A small beta sheet poses an awkward chemical problem: a binder must cover exposed aromatic and aliphatic side chains while satisfying the hydroxyls, amides and charges scattered among them. Here that surface belonged to an S1 RNA-binding domain-containing protein from Mycoplasmatota, and the binder was a nanobody.

Target sequence, possibly one domain of the protein: MKNGDIVTGKVKSINKNYFWVDLPNDYQGVVFIQEVSDYYIKNLSEMFVLGDEIKLKVLSVSHRNKKASLSFKAIRPKYLKIPFTYKINETKNGFENLFQHAKKEVEKWRK

Starting nanobody: QVQLVESGGGLVQPGRSLRLSCAASGYTISDGFIAWYRQAPGKQRELVASIDFTGRTYYADSVKGRFTISRDNGKNTVYLQMNSLKPEDTAVYYCNVELDEYWGQGTQVTVSS

Computed backbone of the complex, before any changes:
Amino acid sequence: MKNGDIVTGKVKSINKNYFWVDLPNDYQGVVFIQEVSDYYIKNLSEMFVLGDEIKLKVLSVSHRNKKASLSFKAIRPKYLKIPFTYKINETKNGFENLFQHAKKEVEKWRK
Amino acid sequence: QVQLVESGGGLVQPGRSLRLSCAASGYTISDGFIAWYRQAPGKQRELVASIDFTGRTYYADSVKGRFTISRDNGKNTVYLQMNSLKPEDTAVYYCNVELDEYWGQGTQVTVSS
């Protein structure tokens, strides 16, 4: 797992200003409220439920502590005021996979 | 064995400043998600500020612009600079390593004239 990867996290706990997820290989991730949406969010517990499996973009990782800082909005144009500002500095395939995942997630949330 | 020791609390007049310190042993601060919480008598413990291992910071609305969290990796210490203190900032302040549930014993901050 490295910066820019798309990972699936399972929601472990939800606080007022962030939530925690379990990640593969015993990693844990945090999603700050500012990484959930560019728009106002009244209550994180109304958006997320414990046990939800959510695709998230890795912003940074500490391998020694097995912890990551993650973004929900980075791959979901619905939650961005400027939806074309996200990027992946991985491989060419990584960028294409991110774009297809973001497109698919937007369609899912529109329903 | 992980220990977190808070210091720098005290009695101060409104409008003054204090700097709290959280010195860690047995834990590397630069690798952690470190937070300051506070608890006033009869109130729930609330998040004040946090800093992650990349240096990203987060602040409660009630302290934005007045408090600054920082760390010194060489001293393995996290700081909370508290400026323009108000009576409503009176509380016991705790540092915490999030998810690992390591807590300090707290330091009292009292703001009164």
């Amino acid at each position: 797992m490295k910066n820019g990867d798309i990972v699936t996290g399972k929601v472990k706990s939800i606080n007022k200003n962030y939530f925690w997820v379990d990640l593969p290989n015993d990693y844990q991730g945090v999603v700050f409220i500012q990484e959930v949406s560019d728009y106002y969010i009244k209550n994180l517990s109304e958006m997320f439920v414990l046990g939800d499996e959510i695709k998230l973009k890795v912003l940074s990782v500490s391998h020694r502590n097995k912890k990551a800082s993650l973004s929900f909005k980075a791959i979901r144009p619905k939650y961005l005021k400027i939806p074309f500002t996200y990027k992946i500095n991985e491989t060419k395939n990584g960028f294409e996979n991110l774009f297809q995942h973001a497109k698919k997630e937007v369609e899912k949330w529109r329903k | 064995q992980v220990q977190l020791v808070e210091s720098g609390g005290g009695l101060v007049q409104p409008g003054r400043s204090l700097r709290l310190s959280c010195a860690a042993s047995g834990y590397t601060i630069s690798d952690g998600f470190i937070a300051w919480y506070r608890q006033a008598p009869g109130k729930q413990r609330e998040l004040v500020a946090s800093i992650d291992f990349t240096g990203r910071t987060y602040y409660a609305d009630s302290v934005k612009g007045r408090f600054t969290i920082s760390r010194d990796n060489g001293k393995n210490t996290v700081y909370l600079q508290m400026n323009s203190l108000k009576p409503e900032d009176t509380a016991v302040y705790y540092c915490n390593v999030e998810l690992d549930e390591y807590w300090g014993q707290g330091t009292q901050v009292t703001v009164s004239s």

Residues are numbered sequentially along each chain, not by an antibody scheme. Every structure and binding outcome here was computed, and none was measured.

The model suggested that the first candidate, p.Arg56Glu with p.Asp100Asn, left affinity lower than before. These replacements reversed a charge in CDR2 and removed one in CDR3. Neither this candidate nor the starting nanobody had a reliable pose, so no contact could explain the loss.

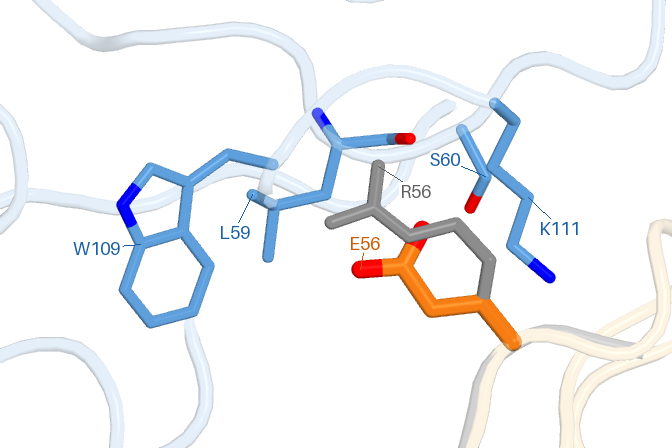
The p.Arg56Glu site near target Leu59, Ser60, Trp109 and Lys111, with the old binder laid onto the new pose (old side chain gray, new orange, target blue). Throughout, dashed lines are the polar contacts of just the one model drawn; some don't hold up in repeat predictions, and the text doesn't count them.

Against the starting design, p.Thr57Ala was predicted to leave binding about unchanged. It removed a hydroxyl and a methyl group from CDR2, and the nanobody still had no dependable placement. It was not kept.

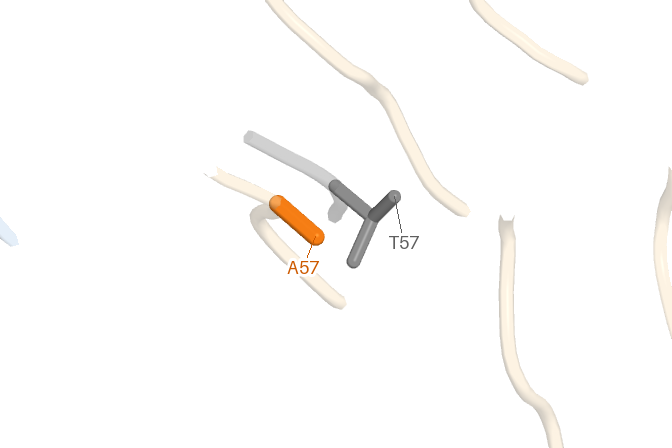
The p.Thr57Ala site, with no target residue near enough to draw.

The computed binding call for p.Phe53Thr with p.Asp100Ile was a loss. CDR2 gave up an aromatic ring and CDR3 a carboxylate, but with the pose still uncertain, the cause remained open.

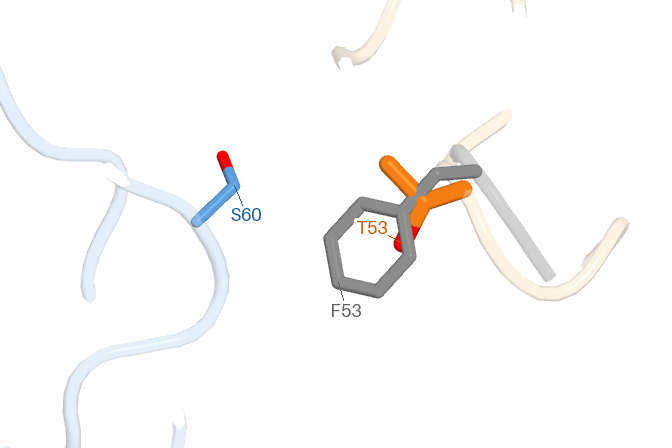
The p.Phe53Thr site beside target Ser60, with the old binder laid onto the new pose.

The model suggested that p.Gly32Ala with p.Glu98Leu raised affinity, and this became the best design so far. A credible pose emerged, in which Leu98 of CDR3 lay against target Tyr18 and Phe32, while Ala32 of CDR1 grazed target Asn65. Leucine plausibly suited those rings better than a charged glutamate, although alanine could also have steadied its loop, and the two effects were not separated.

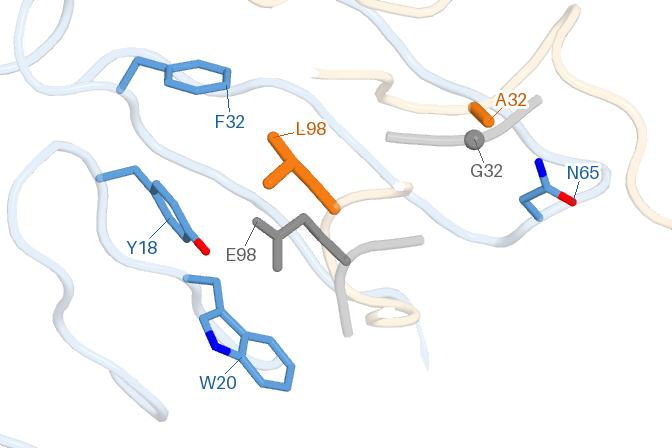
The p.Glu98Leu and p.Gly32Ala sites with target Tyr18, Trp20, Phe32 and Asn65.

Against that design, p.Thr54Gly was predicted to make a far better binder, and it was carried forward. In CDR2, Thr54 had rested on target Ser60, whereas Gly54 hydrogen-bonded to it through the backbone. Binder Asp52 gained a hydrogen bond to target Ser69, and both Asp52 and binder Phe53 now pressed against that serine. Removing the branched side chain probably let the loop settle onto the sheet.

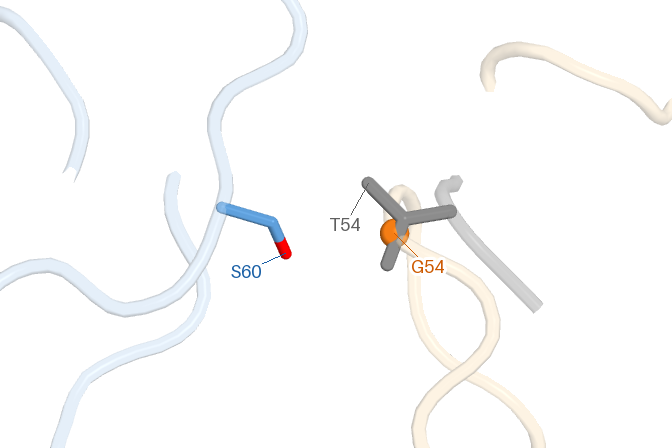
The p.Thr54Gly site beside target Ser60.

The modelled call for p.Thr28Asn with p.Leu98Thr was a loss of binding. In CDR1, Asn28 met target Arg64 more fully than threonine had, but Thr98 reached only target Tyr18, where leucine had also covered Phe32. Binder Phe53, Tyr58 and Tyr59 lost contacts with target Ser60, Phe32 and Gln34, respectively. Poorer coverage of the aromatic patch was a likely cause, though neither replacement was tested alone.

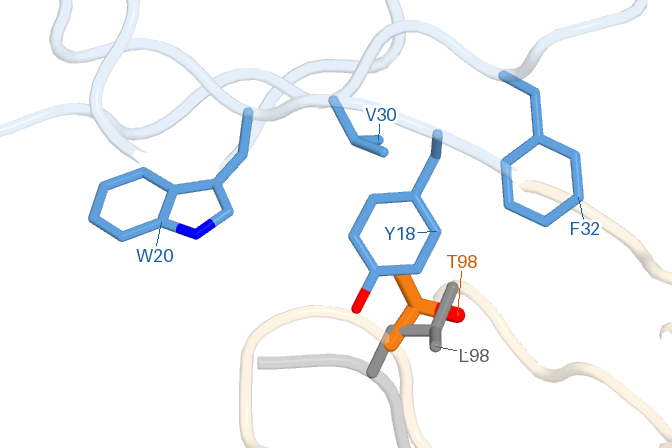
The p.Leu98Thr site with target Tyr18, Trp20, Val30 and Phe32.

The model suggested that p.Gly54Thr with p.Asp100Pro left affinity far lower. Gly54 had bonded to target Ser60, and Asp100 had formed a salt bridge with target Lys67; afterward there was no trustworthy pose. Restoring threonine undid the earlier large gain, so the result could not show what proline itself cost.

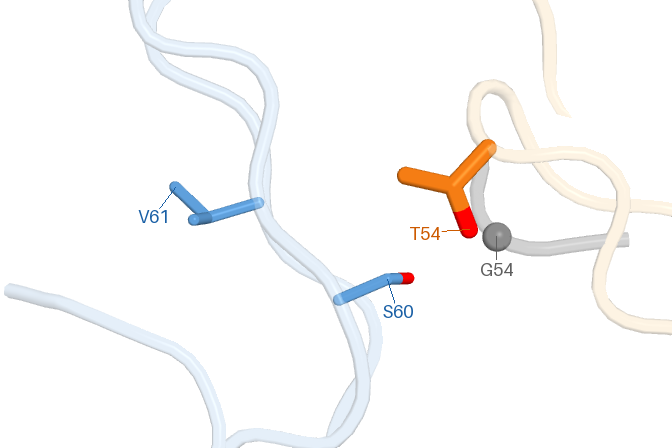
The p.Gly54Thr site with target Ser60 and Val61.

Against the best design so far, p.Thr28Glu with p.Asp52Tyr was predicted to give a far poorer binder. Thr28 had only brushed target Arg64, while Asp52 had hydrogen-bonded to both target Ser60 and Ser69. The candidate could not be placed reliably. A bulky ring probably fitted badly where a compact carboxylate had joined two hydroxyls, although Glu28 may have contributed.

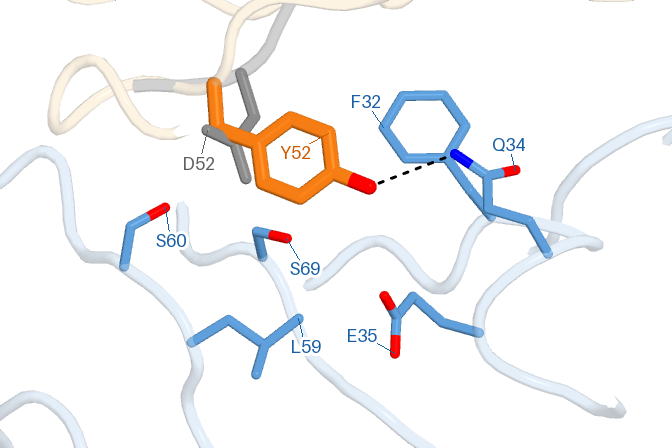
The p.Asp52Tyr site with target Phe32, Gln34, Glu35, Leu59, Ser60 and Ser69.

The predicted call for p.Phe53Pro with p.Tyr59Arg was a loss of binding. Phe53 had spanned two target strands, covering Ser60 to Ser62 and Lys67 to Ser69, but proline reached only Ser62. Also in CDR2, Arg59 held no lasting contact, whereas the Tyr59 backbone had bonded to target Gln34. CDR1 changed partners too: the Asp31 backbone switched from target Asn65 to Ser62, and Phe33 left target Val30 and Phe32 for Ser60 and Val61. Either replacement could have driven this rearrangement.

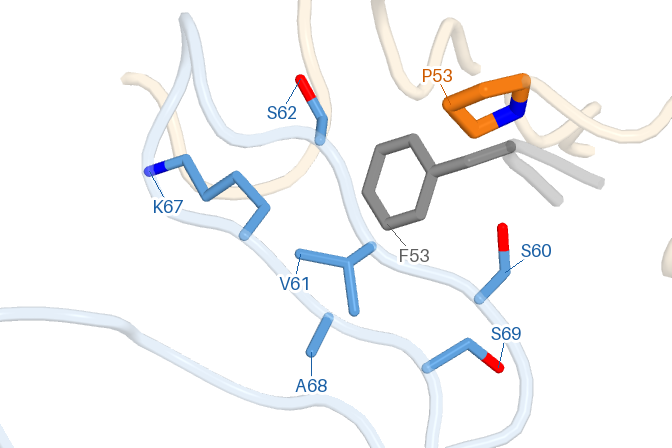
The p.Phe53Pro site with target Ser60 to Ser62 and Lys67 to Ser69.

The model suggested that p.Phe33Leu left affinity higher, and it was kept. This CDR1 phenylalanine had touched target Val30, Phe32 and Ser69, while leucine retained only Val30. Binder Leu47 also lost target Phe32, and binder Phe53 lost target Ser69. The contacts did not explain the gain, though a smaller, more flexible side chain may have eased crowding.

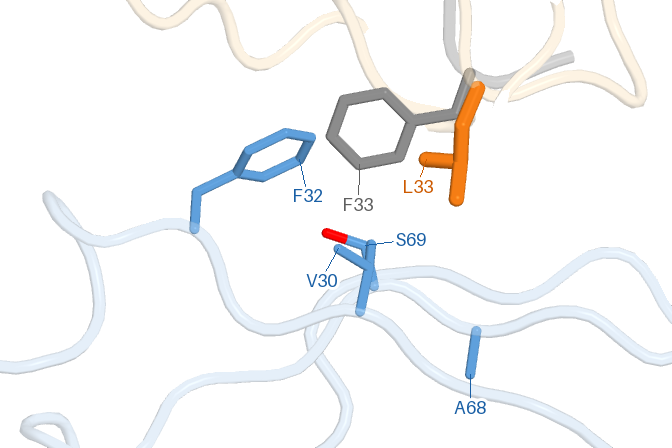
The p.Phe33Leu site with target Val30, Phe32, Ala68 and Ser69.

Against this new best design, p.Phe53Asp was predicted to make a much poorer binder. The ring had lain across target Ser60, Val61, Ser62, Lys67 and Ala68, and with aspartate no convincing pose remained. Despite the nearby lysine, this patch seemed to need nonpolar cover, which a short, strongly hydrated carboxylate could not supply.

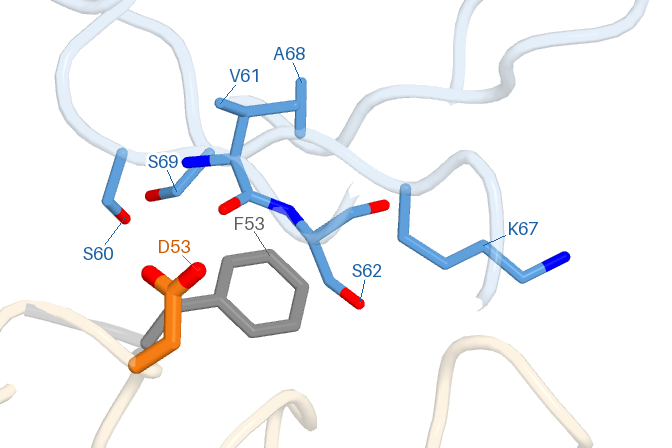
The p.Phe53Asp candidate laid onto the earlier pose, with target Ser60 to Ser62 and Lys67 to Ser69.

The computed binding call for p.Ile34Leu was essentially no change. Neither isomer made a persistent target contact from this CDR1 position, consistent with a conservative swap outside the interface, and isoleucine stayed.

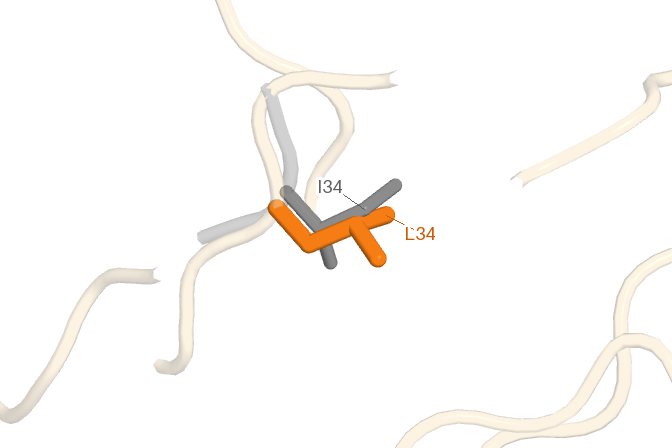
The p.Ile34Leu site, with no target residue near enough to draw.

The model suggested that p.Tyr58Phe lowered affinity. In CDR2, Tyr58 had lain against target Phe32, Gln34 and Glu35 and hydrogen-bonded to the glutamate. Phenylalanine kept the first two and added target Asn17 and Ile33, but lost Glu35 altogether. The new packing apparently did not repay the loss of the hydroxyl.

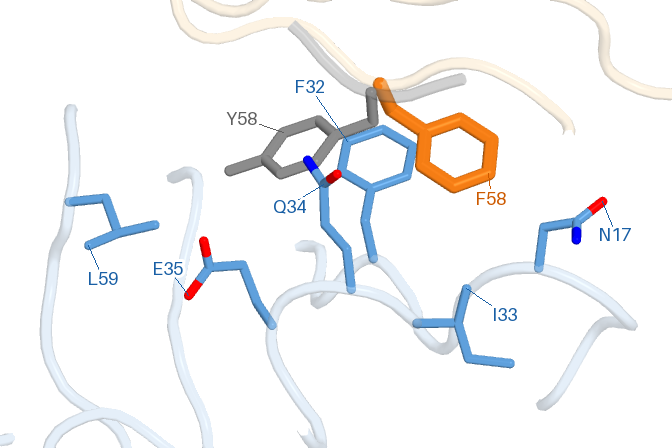
The p.Tyr58Phe site with target Asn17, Phe32 to Glu35, and Leu59.

Against the best design so far, p.Phe53Val was predicted to leave a far weaker binder. Where the ring had bridged both strands, valine only skimmed target Ser60 and Val61, and the pose shifted. Binder Asp31 lost its salt bridge to target Arg64 and its backbone bond to Asn65, while binder Leu33 moved from target Val30 to Ser69. New contacts from binder Leu47 and Leu98 did not compensate. Valine was nonpolar but probably too short.

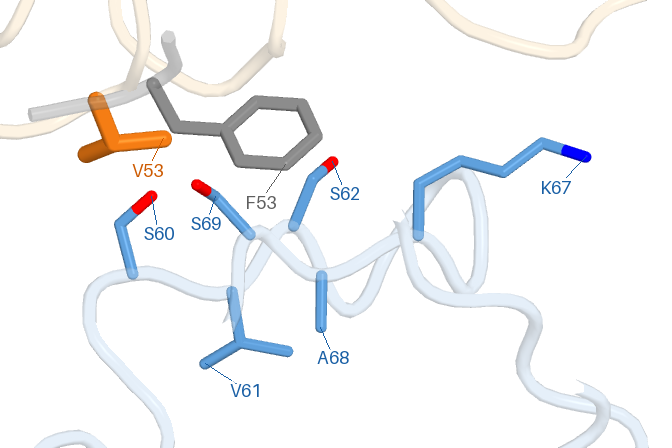
The p.Phe53Val site with target Ser60 to Ser62 and Lys67 to Ser69.

The modelled binding call for p.Ser50Ala with p.Thr57Ala was a gain, and both CDR2 replacements were kept. Residue 50 sat against target Phe32 before and after, residue 57 had no stable partner in either form, and binder Thr28 gained a hydrogen bond to target Arg64. Alanine may have suited the ring better than a polar serine. The earlier neutral result for p.Thr57Ala came from a different, poorly placed design, so it could not settle the credit.

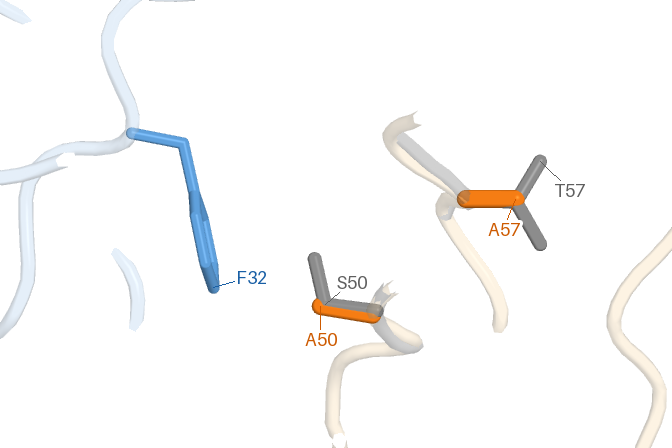
The p.Ser50Ala and p.Thr57Ala sites with target Phe32.

The model suggested that p.Phe53Ile left affinity about where it was, so phenylalanine stayed. Isoleucine covered the same target residues on both strands. Binder Thr28 and Asp31 gained packing against target Arg64 and Ser62, respectively, and the Gly54 backbone regained its bond to target Ser60. One carbon more than valine apparently gave enough reach, even without a ring.

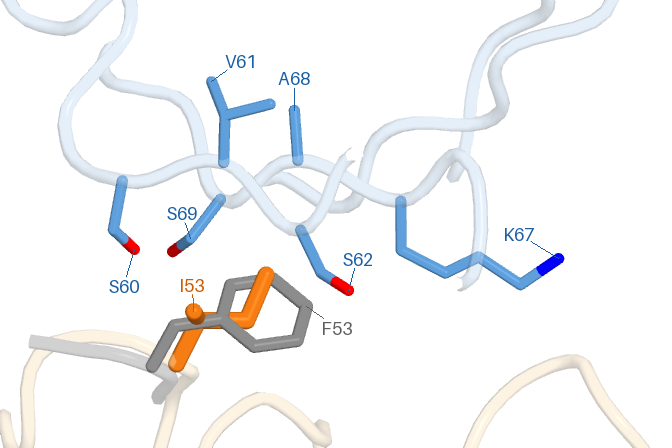
The p.Phe53Ile site with target Ser60 to Ser62 and Lys67 to Ser69.

The best design overall carried p.Gly32Ala, p.Phe33Leu, p.Ser50Ala, p.Thr54Gly, p.Thr57Ala and p.Glu98Leu. It had a confidently modelled interface and was predicted to bind far better than the starting nanobody.

Final sequence: QVQLVESGGGLVQPGRSLRLSCAASGYTISDALIAWYRQAPGKQRELVAAIDFGGRAYYADSVKGRFTISRDNGKNTVYLQMNSLKPEDTAVYYCNVLLDEYWGQGTQVTVSS

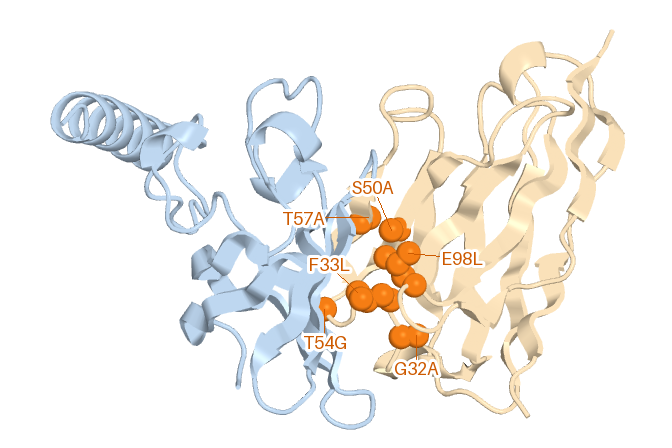
The whole final complex, with the target pale blue, the binder pale orange and the side chains that differ from the start as orange spheres.

For this target, the predictions favored a CDR2 seated closely on the sheet. The clearest preferences were a large nonpolar side chain at binder position 53, either phenylalanine or isoleucine, glycine over threonine at 54, and tyrosine at 58 to bond with target Glu35. In CDR1, leucine was favored over phenylalanine at 33, against target Val30. Paired replacements gave less direct support for Asp52 between target Ser60 and Ser69, Leu98 on target Tyr18 and Phe32, and Ala50 on the latter ring.

Around this core, the modelled interface placed binder Leu99 on target Trp20 and Lys67, with salt bridges from binder Asp31 to target Arg64 and from binder Asp100 to target Lys67, though none of these was tested alone. The predictions argued against a short or acidic residue at 53 and against removing the hydroxyl at 58, and more tentatively against bulk at 52 or a polar side chain at 98.